# Shaping a minibinder against DNA helicase II

The target is DNA 3'-5' helicase II from Pseudomonadota, a bacterial enzyme that unwinds DNA. The site is a largely helical patch, where a tyrosine and a leucine lie among histidines and charged side chains.

The target sequence, possibly a single domain of the protein: MLKVNYRNTAQILRFARKFAADVIGAPGVCAGDESAILMPEDGGRDGVEPVVRQCVSHDGEAHAIAEWLLGRKAAGYQWGQMAVLYPRHYIGGLFEKILAKSGIPVDVVKSHGNRVETERDAVRFLSMHNAKGLEFPCAAIGGLGELKKAEDIEDDIRLTYVAITRATHEAFITYSNMSELVGRLVV

The starting design, a 94-residue minibinder: SDREILLDVMRKMAENGVFGDDDNDFNRFFYDFYRLFFGDPDDISDLTLDDFDFDEEYFAEFLQDVRDNGYYEEFRRVLDEETYRRFVRLIKEA

At the outset, binder helix 2 lies against target Y90, G93 and L94 and reaches H58 and D59, while binder helix 3 meets target R88, H89 and Y90. Every structure and binding outcome here comes from prediction, with nothing measured. Each trial mutates the best design so far, called the template, and is compared with it.

## Helix 2 and the surface from D59 to Y90

What does Y31->R do in binder helix 2? It outperforms the starting design in silico and becomes the template. Neither the tyrosine nor the arginine holds a steady contact with the target, so the contacts leave this gain unexplained.

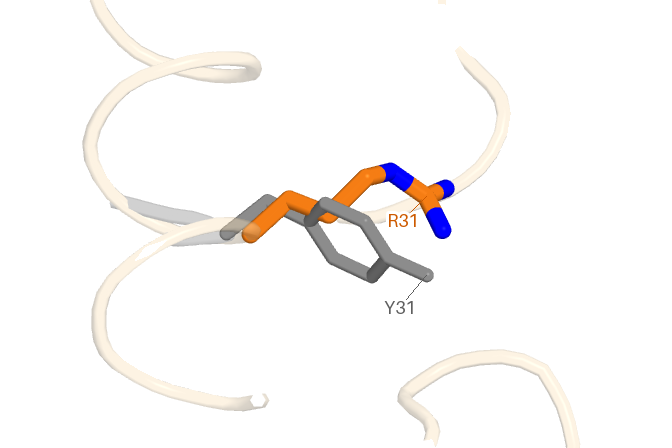
Binder mutation Y31->R, with the old side chain gray and the new one orange; target residues, blue in close-ups, are too distant to appear here. These views use one predicted model apiece and draw its polar contacts as dashes; the text follows the consensus of the predictions, so the two can differ.

How does F29->K fare on the same helix? It is predicted to be tolerated, without a gain, and the template stays. Where the phenylalanine has no lasting partner, the lysine forms a salt bridge with target E146 and a hydrogen bond to Y90, but also approaches the positive R88. Binder D68 pairs with target K148, while binder E61 loses its bridge to R88. These changes may cancel out.

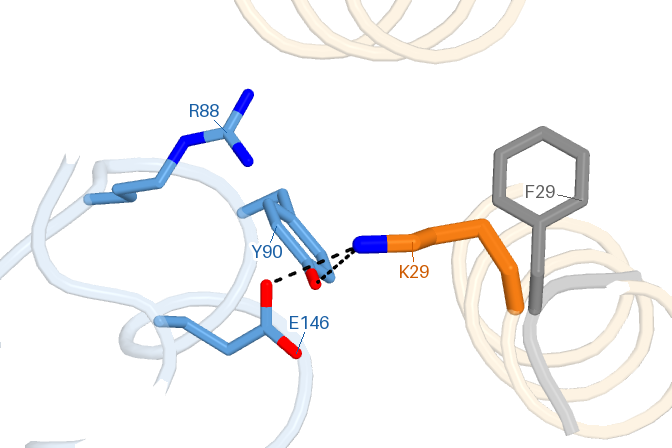
Binder mutation F29->K with target R88, Y90 and E146.

What happens when D32->T removes a charge from helix 2? The variant underperforms in silico and is set aside. The aspartate hydrogen-bonds to target H58 and rests against L94, whereas the threonine touches only Y90. In this template, losing those contacts seems to outweigh any relief from repulsion by target D59.

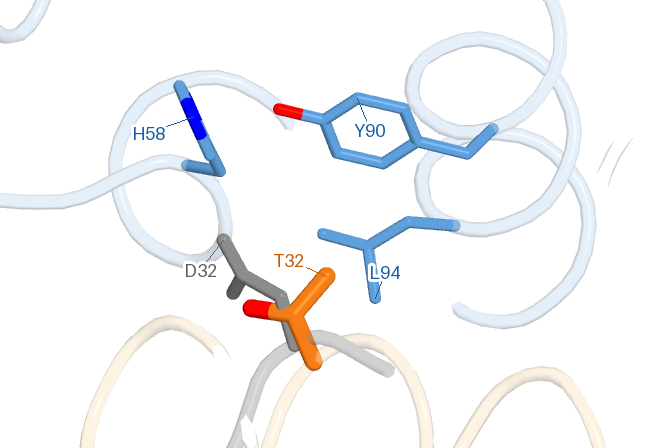
Binder mutation D32->T with target H58, Y90 and L94.

And R35->L, a turn further along? This mutation is predicted to be advantageous and joins the template. The arginine bridges to target D59 and touches L94, but lies near the positive K101. The leucine sits against D59, and binder R31 takes over the salt bridge, while binder D32 gains packing and a hydrogen bond with target Y90. A neutral residue here plausibly removes repulsion and frees D59 for R31.

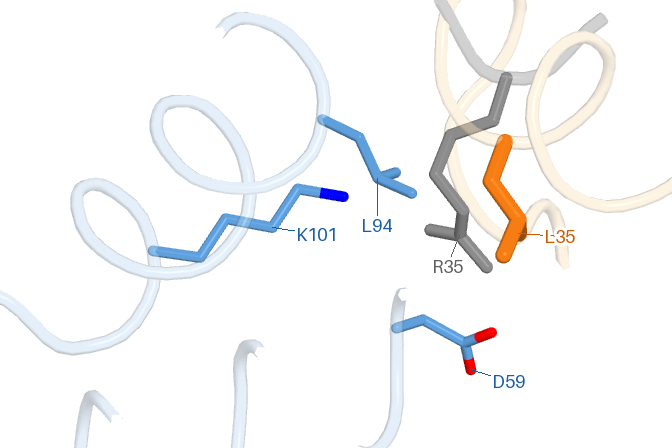
Binder mutation R35->L with target D59, L94 and K101.

## A binder loop and the patch around G93

Does G20->E, in the loop before helix 2, make a difference? It is predicted to be neutral and is not kept. Neither residue engages the target, and a new salt bridge between binder D68 and target K149 brings no evident benefit.

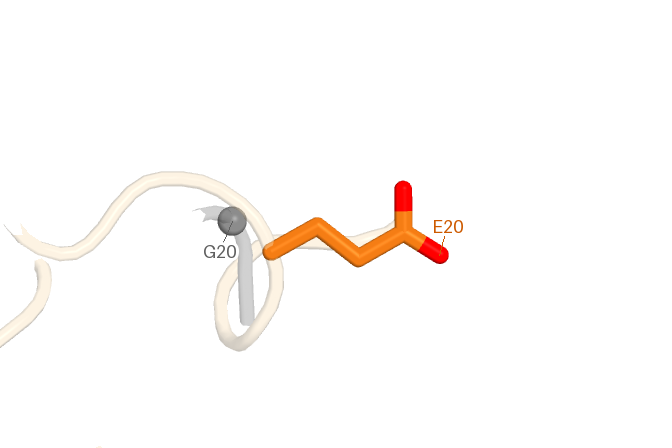
Binder mutation G20->E, with no target residue near enough to draw.

What comes of L36->F in helix 2? The prediction is that it is severely damaging, so the leucine stays. Leucine fits against target Y90, G93 and K97. Phenylalanine keeps G93 and K97, adding a backbone hydrogen bond to the latter, but loses Y90. Glycine has no side chain, and the shallow space over G93 may suit a branched leucine better than a broad, rigid ring.

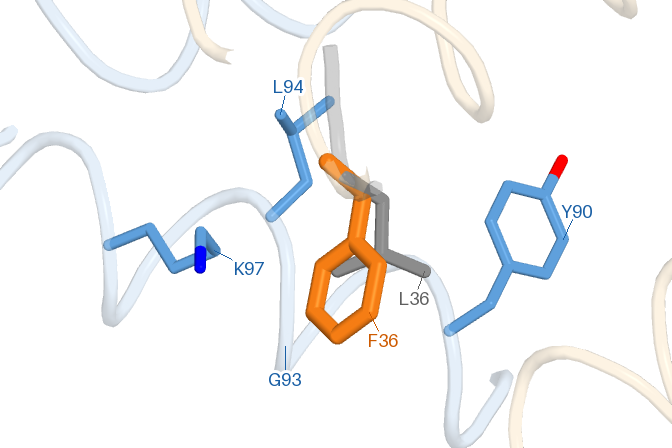
Binder mutation L36->F with target Y90, G93, L94 and K97.

## Helix 3 and the binder's periphery

How does R28->N/E57->L/D65->I, spanning helices 2 and 3, compare? It underperforms the template in silico and is dropped. Binder R28 touches target N177, but N28 finds no steady partner here. Binder L57 stays against target H89 without the glutamate's hydrogen bond, and I65 trades a salt bridge with target R88 for packing against R88 and Y90. Binder D32 also loses its hydrogen bond to Y90. The lost polar contacts are a likely cause, though no single mutation can be blamed.

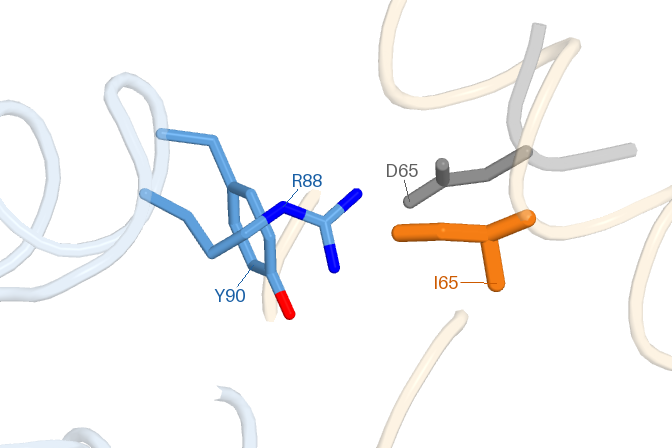
Binder mutation D65->I with target R88 and Y90.

What about reversing a charge in binder helix 5 with R89->E? It is predicted to be tolerated, leaving the template as it is. Neither side chain has a stable target contact, and binder D32 loses its hydrogen bond to target Y90 at no apparent cost.

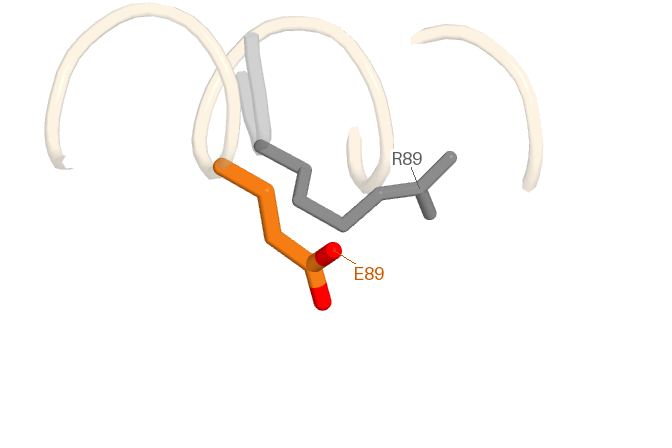
Binder mutation R89->E, with no target residue within drawing range.

Does D25->S, early in helix 2, shift anything? The variant draws level with the template in silico and is not adopted. Both aspartate and serine lack a steady target partner, which fits that result.

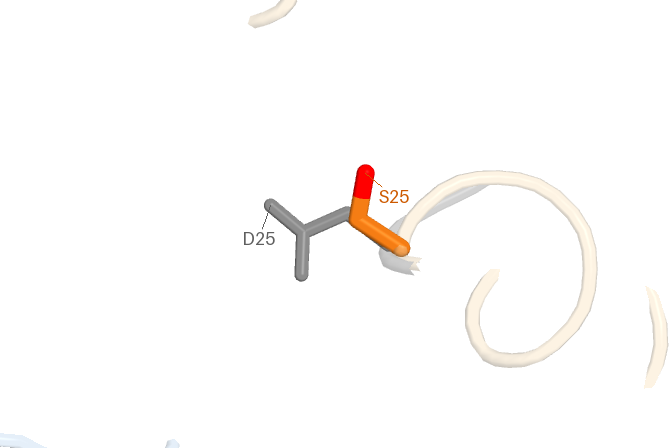
Binder mutation D25->S, with the target too far away to show.

## Around Y90 and its charged neighbours

What is the effect of F33->M/L35->K/F75->L, in helices 2 and 4? The combination is predicted to be strongly damaging and is discarded. Binder M33 still touches target Y90, as the phenylalanine does, but binder Y58 loses its packing there and D32 its hydrogen bond. Binder K35 adds a salt bridge to target D59 while R31 loses its own, again suggesting that the two binder positions compete. Position 75 makes no steady target contact either way. A looser fit around Y90 may contribute, but the mutations are not tested separately.

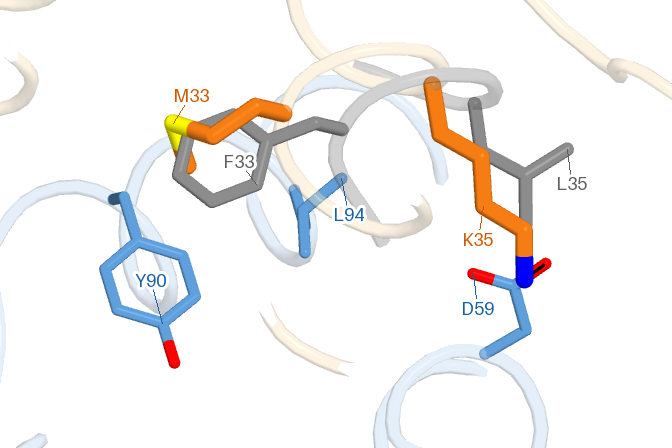
Binder mutations L35->K/F33->M with target D59, Y90 and L94.

Where does R31->N/D53->Y/E61->Q lead, with changes in helix 2, a loop and helix 3? It underperforms by a wide margin in silico, and the template stands. In the template, binder R31, D53 and E61 form salt bridges with target D59, K97 and R88, respectively. E61 also lies against target H89 and Y90 and hydrogen-bonds to the Y90 backbone. The variant cannot be placed reliably on the target, so its contacts are unknown. The charge pairs may collectively help orient the binder.

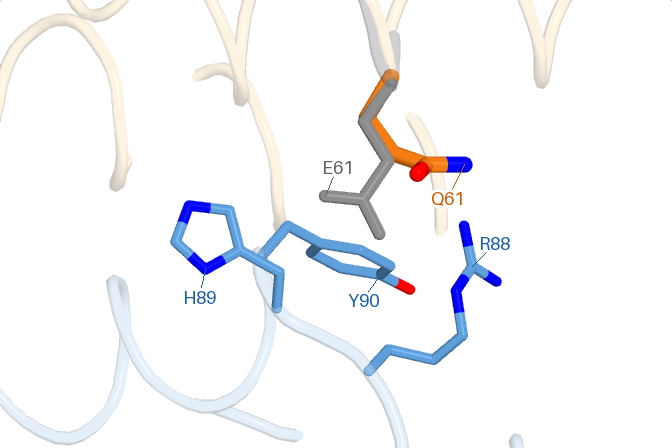
Binder mutation E61->Q with target R88, H89 and Y90, the variant overlaid on the template's pose.

## The H58 edge and outlying positions

What does F19->L/R28->N/D32->T do across helix 2 and the preceding loop? It is predicted to be advantageous, and all three mutations enter the template. Where binder R28 touches target N177, N28 nestles against S57 and H58, hydrogen-bonding to the backbones of H58 and S176 and to the S176 side chain. A short amide suits such a spot because it both donates and accepts hydrogen bonds. Binder T32 gives up the aspartate's hydrogen bonds but keeps its packing against target H58, Y90 and L94. Binder R31 and L36 gain packing with target D59 and L94, respectively, while position 19 has no steady target contact before or after.

D32->T underperforms alone on an earlier template, as does R28->N in different company. Their effects therefore appear to depend on context, and the credit belongs to the whole set.

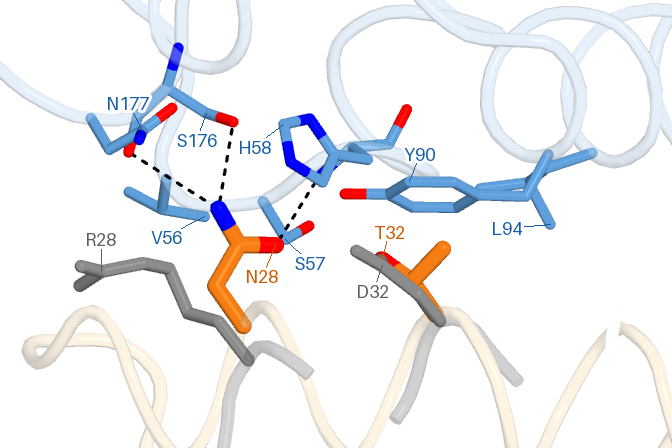
Binder mutations R28->N/D32->T with target residues including S57, H58, Y90, L94 and S176.

How does the loop after helix 2 respond to P41->L? The mutation is predicted to be tolerated but is not carried forward. Neither residue settles against the target. Nearby, binder G39 gains a backbone hydrogen bond to target K101 as binder L36 loses one to K97, perhaps an even exchange.

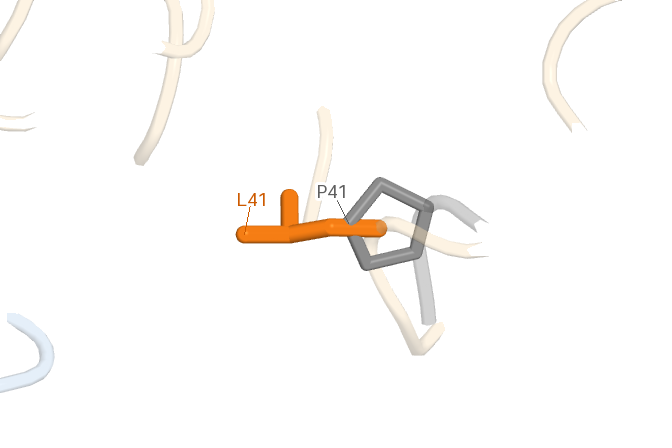
Binder mutation P41->L, with no target residue close enough to include.

What does R89->E in helix 5 do on this newer template? Again the predicted effect is neutral, and the arginine remains. This binder position has no consistent target partner with either charge.

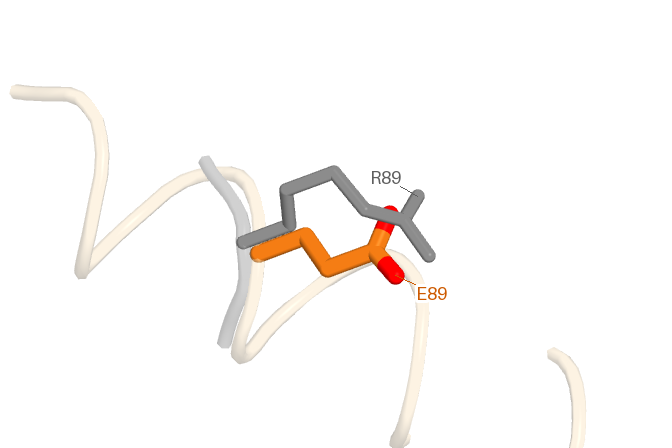
Binder mutation R89->E, with no target residue nearby to draw.

And how does D25->S/F29->K/F52->L fare, in helix 2 and a loop? It roughly matches the template in silico and does not replace it. Binder S25 hydrogen-bonds to target N177, which the aspartate only grazes. Binder K29, unlike the phenylalanine, engages target E146 through a salt bridge, while position 52 stays out of steady contact. Binder N28 gains hydrogen bonds to target H58 and N177 but loses the S176 backbone. Binder D68 pairs with target K148, and binder E57 leaves target H89. New polar contacts may add little because they must displace water.

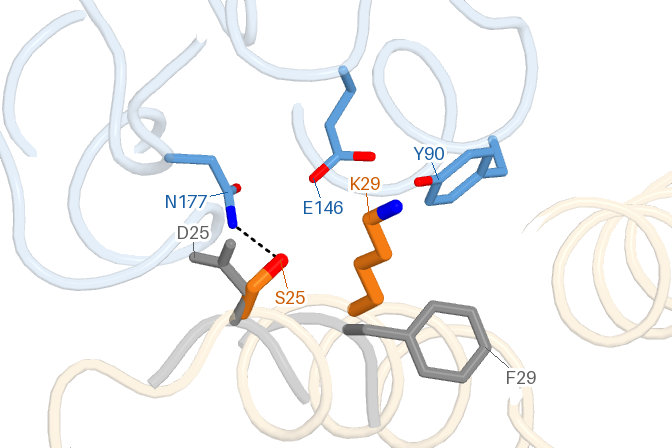
Binder mutations F29->K/D25->S with target Y90, E146 and N177.

## The whole interface

The best design carries F19->L/R28->N/Y31->R/D32->T/R35->L. It far outperforms the starting design in silico, and its interface is predicted with confidence.

Its sequence: SDREILLDVMRKMAENGVLGDDDNDFNNFFRTFYLLFFGDPDDISDLTLDDFDFDEEYFAEFLQDVRDNGYYEEFRRVLDEETYRRFVRLIKEA

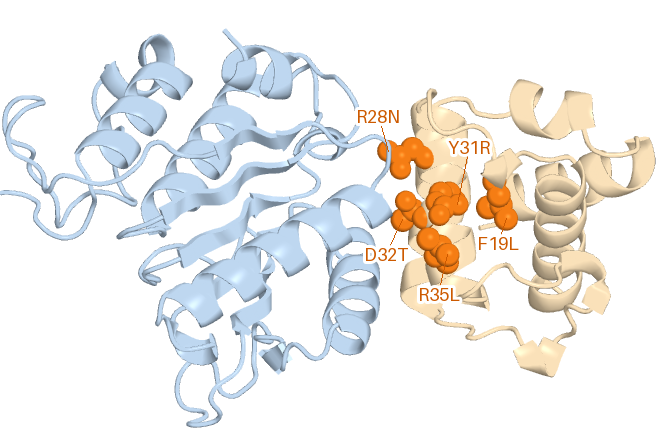
The final complex, with the target pale blue, the binder pale orange and side chains that differ from the start as orange spheres.

The predictions favor close packing around target Y90, G93 and L94, supplied by aromatic F33 and Y58 and by leucine at binder position 36. At target D59, they favor a nonpolar residue at binder position 35, with R31 providing the salt bridge. Near target H58 and S176, small polar N28 and T32 do well in combination with L19. The binder's acids also look worth keeping, with D53 facing target K97, E57 beside H89, and E61 and D65 facing R88, although that evidence comes from combined mutations.

The predictions argue against a bulky ring at binder position 36, a positive charge at 35, and removing several charged partners at once. Extra salt bridges toward target E146, K148 or K149 bring no clear predicted gain.